Target, a FeoA-like domain-containing ferrous iron transporter protein from Planctomycetaceae (possibly a single domain of it): MSSIWGRCDLNCVIPLDCLAPGESAQIVDVEGDTTFLTRLQEIGLNIGAQIRMVKAGSPCIVATGGHQVSLRTNELATVLVELKHG

Starting binder, an antibody Fv: VH: EVQLVESGGGVVQPGRSLRLSCAASEFTFKYRNMHWVRQAPGKGLEWVALIISDSGNKYYADSVKGRFTISRDNSKNTLYLQMNSLRAEDTAVYYCARDRPSRSPHSFGMDVWGQGTTVTVSS VL: EIVMTQSPAFMSATPGDKVNISCKASQDISSYLNWYQQKPGEAAIFIIQEVSNLLPGISPRFSGSGYGTDFTLTINNIESEDAAYYFCLQTYDGTLTFGGGTKVEIK

A model of the two together, with the target as the first chain:
């Protein structure tokens, strides 16, 4: 994977919906309208939340706090995550 | 609301220097790659520079390479463009732009733009 | 640097028309081609990323296609609010380069 741009995955902050199934990440930023942001907070997907991608797509399914939630992030907001590399 | 506000434009003579600033608010600045884009009067858009948030790598259009330096101060949420050896063809509105994050190594895009600051280089 | 050539430079359309704007790269850029809309006196708006992916909030009347060197932005059922300049942008490697732009007017 060669590019002059020099991008890498190790310290990358990416959109949540770009996670591959099985990957873990921490939510670091959220943009969107107030209704969407409030919904995310209510289901425990606030900044700092630890998540794991269960099923990719839109909607995607993520695991957090012992339960799974369905998200459609690309319509209303950007949810950014920082990848966890063990 | 996400905002980018440019400042530091003005009228300068050829050969002189000018430093542009871009104040960012309402997003986590340190995680975002940032761009400068310019538009000469009555002309199209010209990408000028990019700084990568995690690596600090800097990329420039050929027209400004060696004369302009992009930089940032994450503690001040501020992006900079140092413009040296200015020429008449550098006359333009200069926009600060936030890059849309992506997993793809080639997938850049400017999703939020400032209002621009005007630089005029004339004798 | 990679040169992006847009055509036509100018077009006039009637509401309801289907409009195509062409963008050609001086070398193979794979699928690393974006589209922007700019109305007079305003900053540009990001409408399509990586050939065909609409940005959030962008009307599905906009679509994109192409690969390699030849790319097209299509506006279906064009409306008066679509009058603007349209720019392609290549992001392939080392630099980003805009096309020269296409001005679209609505009659």
């Amino acid at each position: 994977m060669s590019s002059i741009w020099g991008r890498c995955d190790l310290n990358c902050v990416i959109p949540l919906d770009c996670l591959a199934p099985g990957e873990s990440a921490q939510i670091v930023d959220v943009e969107g309208d107030t209704t969407f942001l409030t919904r995310l907070q209510e289901i425990g997907l606030n900044i700092g939340a630890q998540i794991r991608m269960v099923k990719a797509g839109s909607p995607c399914i993520v695991a957090t706090g012992g339960h799974q939630v369905s998200l459609r992030t690309n319509e209303l907001a950007t949810v950014l995550v920082e990848l966890k590399h063990g | 609301e996400v905002q980018l506000v440019e400042s530091g434009g003005g009228v300068v003579q050829p050969g002189r220097s000018l430093r542009l600033s871009c104040a960012a608010s309402e997003f986590t600045f340190k995680y975002r790659n940032m761009h400068w884009v310019r538009q000469a009067p009555g002309k199209g858009l010209e990408w000028v520079a990019l700084i990568i948030s995690d690596s600090g790598n800097k990329y420039y259009a050929d027209s400004v390479k060696g004369r302009f330096t992009i930089s940032r101060d994450n503690s001040k949420n501020t992006l900079y463009l140092q413009m040296n050896s200015l020429r008449a063809e550098d006359t333009a509105v200069y926009y600060c732009a936030r890059d849309r994050p992506s997993r793809s190594p080639h997938s850049f895009g400017m999703d939020v733009w400032g209002q621009g600051t005007t630089v005029t280089v004339s004798s | 640097e990679i040169v992006m050539t847009q055509s036509p430079a100018f077009m006039s359309a009637t509401p309801g028309d289907k409009v195509n704007i062409s963008c050609k790269a001086s070398q193979d850029i794979s699928s690393y081609l974006n589209w922007y809309q700019q109305k007079p006196g305003e900053a540009a708006i990001f409408i399509i990323q990586e050939v065909s992916n609409l940005l959030p909030g962008i009307s599905p009347r906009f679509s994109g296609s192409g690969y390699g060197t030849d790319f097209t932005l299509t506006i279906n059922n064009i409306e008066s609010e679509d009058a603007a300049y349209y720019f392609c942008l290549q992001t392939y490697d080392g630099t980003l380069t805009f096309g020269g732009g296409t001005k679209v007017e609505i009659k």

At the starting site, the target offers nonpolar side chains (Val13, Ile14, Pro15, Val28, Leu80) and acidic ones (Glu23, Asp29, Glu31) to CDR-H1 and CDR-H3, while its Trp5 lies among CDR-H2, CDR-H3 and CDR-L3. All structures and outcomes here are computed predictions, with no binding measured.

Binder residues are marked VH or VL and numbered sequentially along each chain; unmarked residues belong to the target. Each mutant is built on the reference, the best design so far.

## Mutant 1: CDR-L2 and CDR-L3

If VL Pro56Ser + VL Asp93Leu is applied, binding is predicted to go down. VL Asp93 hydrogen-bonds to Ser3 and the backbone of Ile4 and Trp5. A leucine side chain cannot do so, and only grazes Ile4 and Trp5. VL position 56 has no steady contact either way, making the lost bonds the likelier cause.

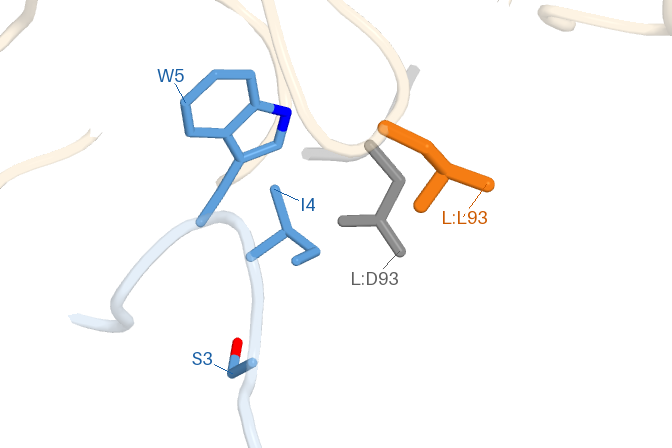
VL Asp93Leu beside Ser3, Ile4 and Trp5, with the old side chain gray, the new one orange and target residues blue. These views use one predicted model apiece and draw its polar contacts as dashes; the text counts only contacts that most of the models share.

## Mutant 2: CDR-H1 and CDR-H3

Relative to the reference, VH Tyr31Trp + VH Arg103Val makes the modelled interaction far weaker. VH Tyr31 rests on Val13 and Val28. VH Arg103 lies along Ile14 and Cys18, bonds to the Cys18 backbone and forms a salt bridge with Glu23. Valine lacks that reach and charge, and tryptophan may fit poorly, but the mutant cannot be placed reliably enough to tell.

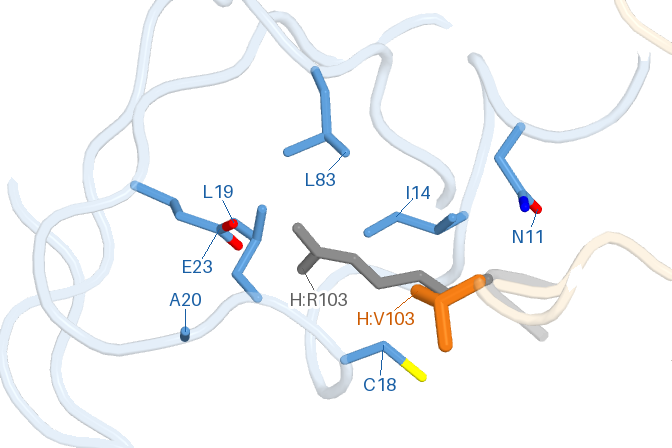
VH Arg103Val with Ile14, Cys18 and Glu23.

## Mutant 3: CDR-L1

As long as VL Ser31Lys is included, the binder is expected to outbind the reference. Neither residue touches the target consistently, and elsewhere VH Thr28 loses its backbone bond to Asp29 and VH Arg32 leaves Leu80. The contacts do not explain the gain. This mutant becomes the reference.

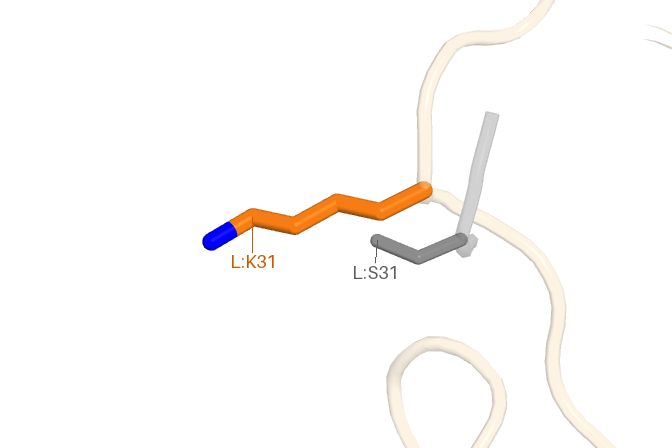
VL Ser31Lys, with no target residue near enough to draw.

## Mutant 4: CDR-H3

With VH Ser102Gly + VH Phe108Gly installed, the Fv is predicted to be an inferior binder. VH position 102 still just brushes Ile14 and Pro15, but the VH Phe108 ring no longer lies against Trp5. The pose shifts, and VH Leu50 also leaves Trp5. Lost packing and a more flexible loop are both plausible causes.

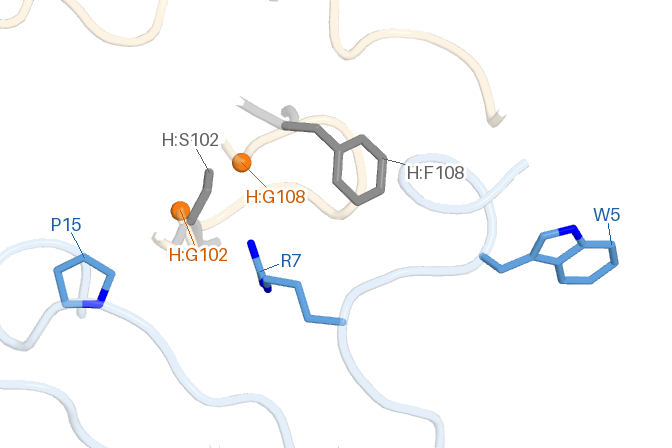
VH Ser102Gly + VH Phe108Gly with Trp5, Arg7 and Pro15.

## Mutant 5: CDR-H3

Carrying VH Arg100Lys + VH Asp111Glu, the binder is computed to attach more firmly. Both swaps conserve charge, and neither position has a steady target contact before or after. VH Asn57 gains a hydrogen bond to Asp9, while VH Tyr59 loses one to the Gly6 backbone. The benefit may be indirect, through loop shape. Both swaps enter the reference.

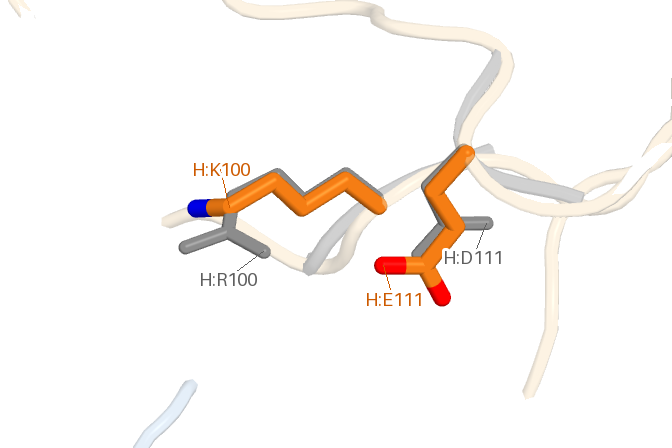
VH Arg100Lys + VH Asp111Glu, with no target residue near enough to draw.

## Mutant 6: CDR-H1 and CDR-H3

If VH Arg32His + VH Phe108Tyr is applied, predicted binding falls steeply. VH Arg32 forms a salt bridge with Glu31, which the shorter, mostly neutral histidine scarcely reaches. Tyrosine preserves the ring contact with Trp5, so suspicion falls mainly on the missing charge pair, although the VH Asn57 bond to Asp9 also disappears.

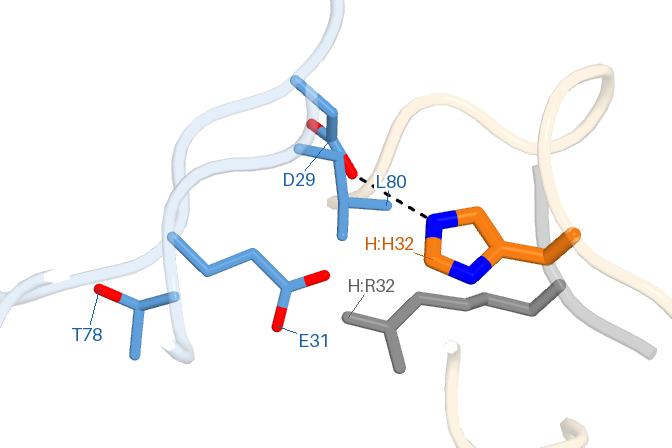
VH Arg32His with Asp29, Glu31, Thr78 and Leu80.

## Mutant 7: CDR-H1

Relative to the reference, VH Phe27Tyr weakens the predicted interaction. A glancing contact with Glu31 gives way to one with Asp29. VH Tyr31 loses its packing against Asp29, and VH Glu26 comes close to Glu31. The added hydroxyl seems to rearrange the loop, perhaps at the cost of repulsion between these carboxylates.

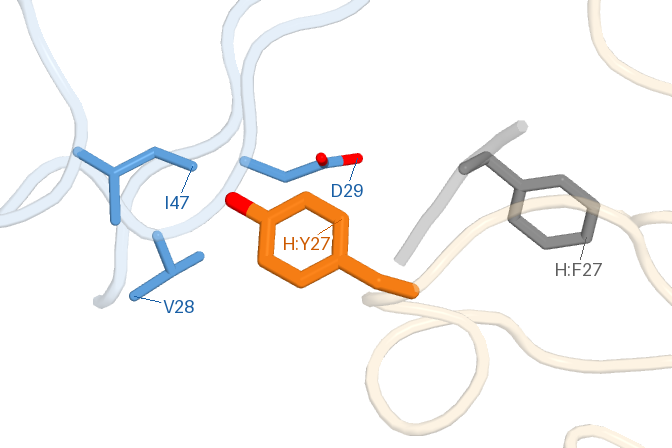
VH Phe27Tyr with Val28, Asp29 and Ile47, the old binder overlaid on the new pose.

## Mutant 8: CDR-H2 and CDR-L3

With VH Asn57Arg + VL Gly94Phe included, the binder is expected to track the reference closely. Arginine turns the hydrogen bond with Asp9 into a salt bridge, while phenylalanine gives up glycine's faint contact with Ile4 and Trp5. The pose shifts, and VH Leu50 and VH Tyr59 lose their packing against Trp5. Gains and losses may cancel; neither swap is kept.

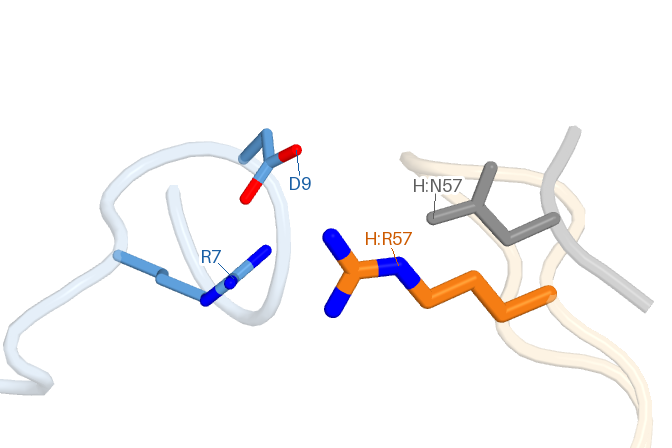
VH Asn57Arg with Arg7 and Asp9.

## Mutant 9: CDR-H1

With VH Phe27Val + VH Arg32Glu installed, the Fv is modelled as a far inferior binder. VH Phe27 only skims Glu31, whereas VH Arg32 pairs with its charge. Glutamate would turn that attraction into repulsion, consistent with mutant 6. No reliable pose emerges, however, and losing the ring may also unsettle the loop.

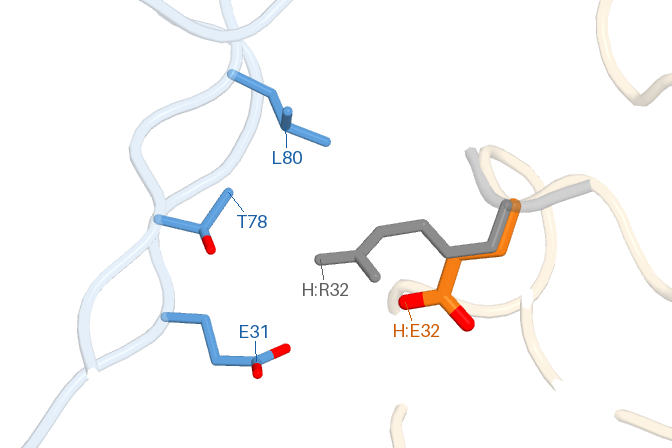
VH Arg32Glu with Glu31, Thr78 and Leu80, the mutant overlaid on the earlier pose.

## Mutant 10: CDR-H2 and CDR-L3

Carrying VH Ile52Val + VL Leu96Phe, the binder is predicted to attach less firmly. Valine, one carbon smaller, loses isoleucine's contact with Leu10, while phenylalanine meets Trp5 as leucine does. VH Asn57 also loses its bond to Asp9. Poorer nonpolar packing may contribute, but neither swap is tested alone.

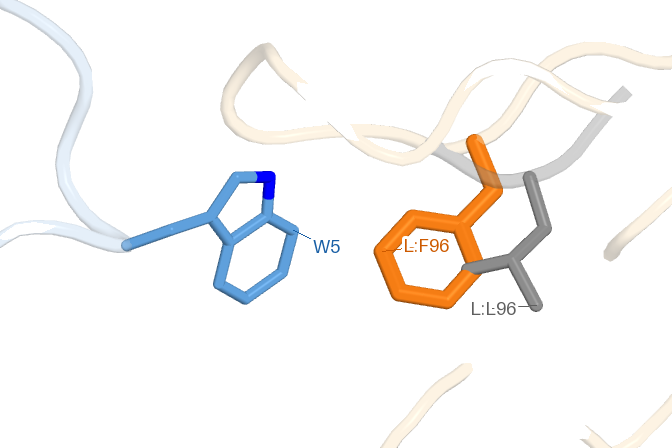
VL Leu96Phe beside Trp5.

## Mutant 11: CDR-H1 and CDR-H2

If VH Tyr31Gly + VH Ile52Val is applied, computed binding goes down. The tyrosine spans Val13, Val28 and Asp29; glycine keeps only a trace of contact with Val13. The pose shifts, and valine meets Gly6 instead of Leu10. Both swaps remove side-chain surface that probably helps shield the target's nonpolar residues from water.

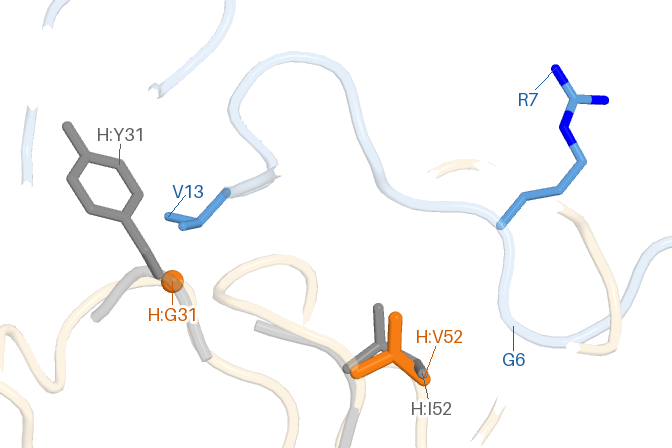
VH Tyr31Gly + VH Ile52Val with Gly6, Arg7 and Val13, the old binder overlaid on the new pose.

## Mutant 12: CDR-H3 and CDR-L3

Relative to the reference, VH Pro101Leu + VL Tyr92Trp makes the predicted interaction much weaker. Leucine still sits against Pro15 and Leu80, and tryptophan keeps the backbone bond to Trp5. Elsewhere new hydrogen bonds form, but VH Arg98 loses its salt bridge with Glu31. Proline's rigidity may help position that arginine, though the VL swap could share responsibility.

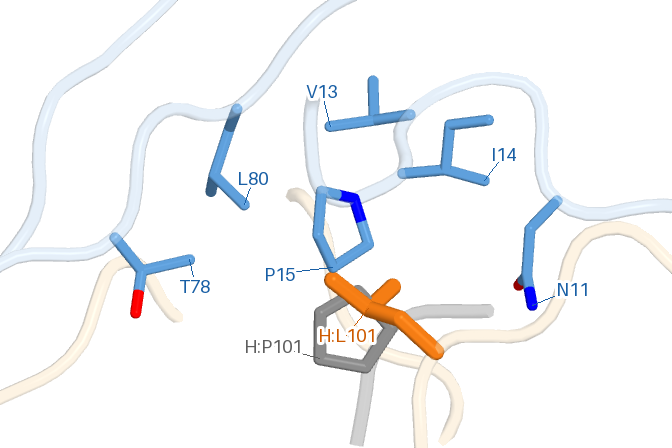
VH Pro101Leu with Pro15, Thr78 and Leu80.

## Mutant 13: CDR-H3

As long as VH Ser102Val + VH Pro105Met is included, the binder is predicted to outbind the reference. Direct contacts remain light: valine adds Asn11 to serine's neighbours, and methionine brushes Leu10 instead of Trp5, Gly6 and Arg7. Elsewhere, VH Asn33 and VH Ser53 gain hydrogen bonds to Asn11, and VH Asp54 gains one to the Cys12 backbone. These plausibly outweigh contacts lost at Ile4, Trp5 and Asp9. Both swaps are carried forward.

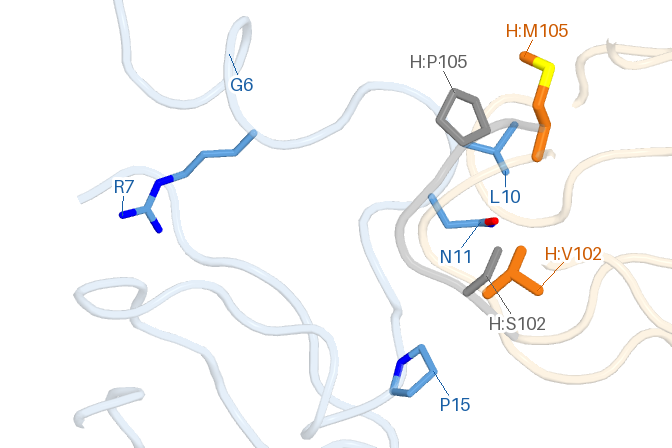
VH Ser102Val + VH Pro105Met with Arg7, Leu10, Asn11 and Pro15.

## Mutant 14: CDR-H2 and CDR-H3

With VH Asp54Thr + VH Arg103Pro installed, the Fv is expected to prove a far inferior binder. Threonine touches Cys12 and Val13 but lacks aspartate's bonds to their backbone. Proline touches Cys18 but forfeits arginine's Glu23 salt bridge, Ile14 packing and bonds to the Arg7 and Cys18 backbone. The pose shifts, and simple contact apparently cannot replace these polar anchors.

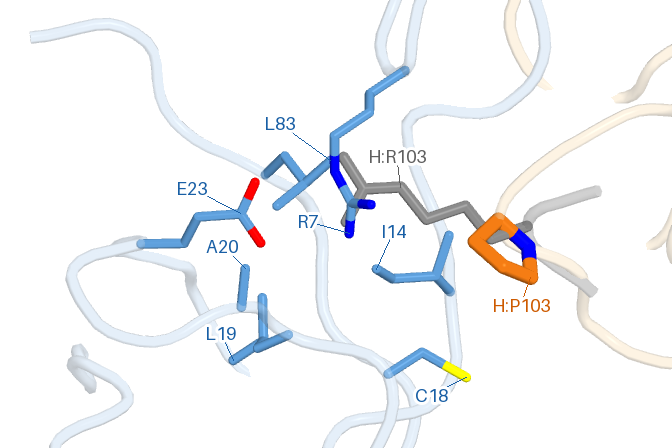
VH Arg103Pro with Arg7, Ile14, Cys18 and Glu23.

## Mutant 15: CDR-H1 and CDR-H3

Carrying VH Tyr31Ile + VH Phe108Leu, the binder is modelled as attaching less firmly. Isoleucine retains contact with Val13 and Asp29 but trades Val28 for Leu80, and leucine meets Leu10 as phenylalanine does. Broad rings may fit better than branched chains, though the contacts offer no clear explanation.

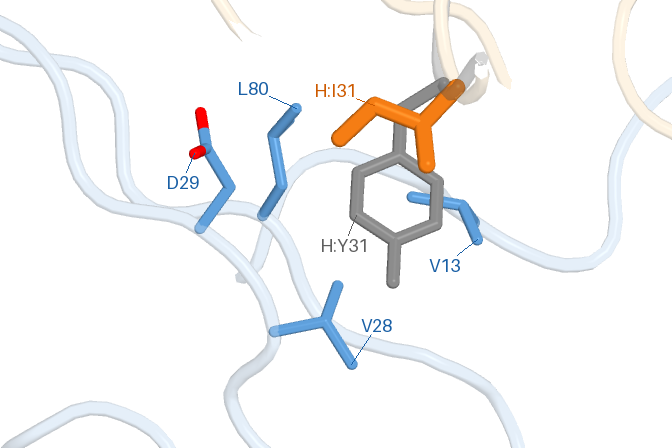
VH Tyr31Ile with Val13, Val28, Asp29 and Leu80.

## The resulting design

Mutant 13 is the best overall and is predicted to bind far better than the start. It carries VL Ser31Lys + VH Arg100Lys + VH Ser102Val + VH Pro105Met + VH Asp111Glu.

Final sequence: VH: EVQLVESGGGVVQPGRSLRLSCAASEFTFKYRNMHWVRQAPGKGLEWVALIISDSGNKYYADSVKGRFTISRDNSKNTLYLQMNSLRAEDTAVYYCARDKPVRSMHSFGMEVWGQGTTVTVSS VL: EIVMTQSPAFMSATPGDKVNISCKASQDISKYLNWYQQKPGEAAIFIIQEVSNLLPGISPRFSGSGYGTDFTLTINNIESEDAAYYFCLQTYDGTLTFGGGTKVEIK

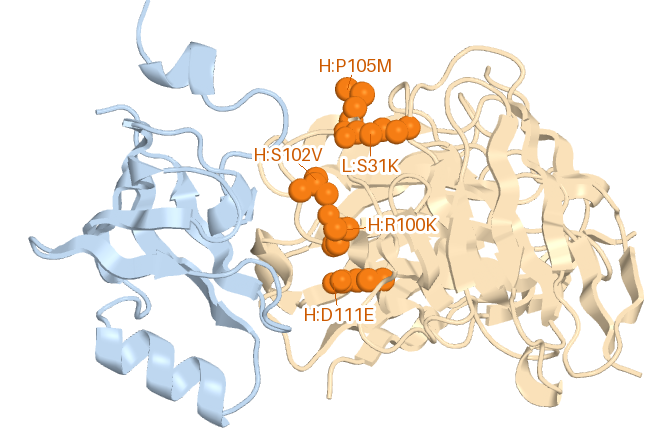
The final complex, with the target pale blue, the binder pale orange and side chains that differ from the start as orange spheres.

## What the target asks of a binder

The confidently modelled final interface rests on VH, and Trp5 is no longer among its main contacts. The predictions favor long, positive side chains opposite the target's acids: VH Arg32 and VH Arg98 at Glu31, and VH Arg103 at Glu23. For the nonpolar surface, they favor aromatic VH Tyr31 over Val13 and Val28, rigid VH Pro101 against Pro15 and Leu80, and bulky VH Ile52 and VH Phe108 at Leu10. Short polar residues supply hydrogen bonds: VH Thr28 to Asp29, VH Asn33 and VH Ser53 to Asn11, and VH Asp54 to the Cys12 and Val13 backbone.

Because most swaps come in pairs, these individual preferences remain inferences. The predictions disfavor removing the salt-bridging arginines, bringing an acid near Glu31, shrinking the packing residues or replacing VH Tyr31, even with a larger ring. They favor keeping those anchors and exploring positions with little direct contact, where all the retained swaps lie, although VH Phe27Tyr shows that even such a position can be sensitive.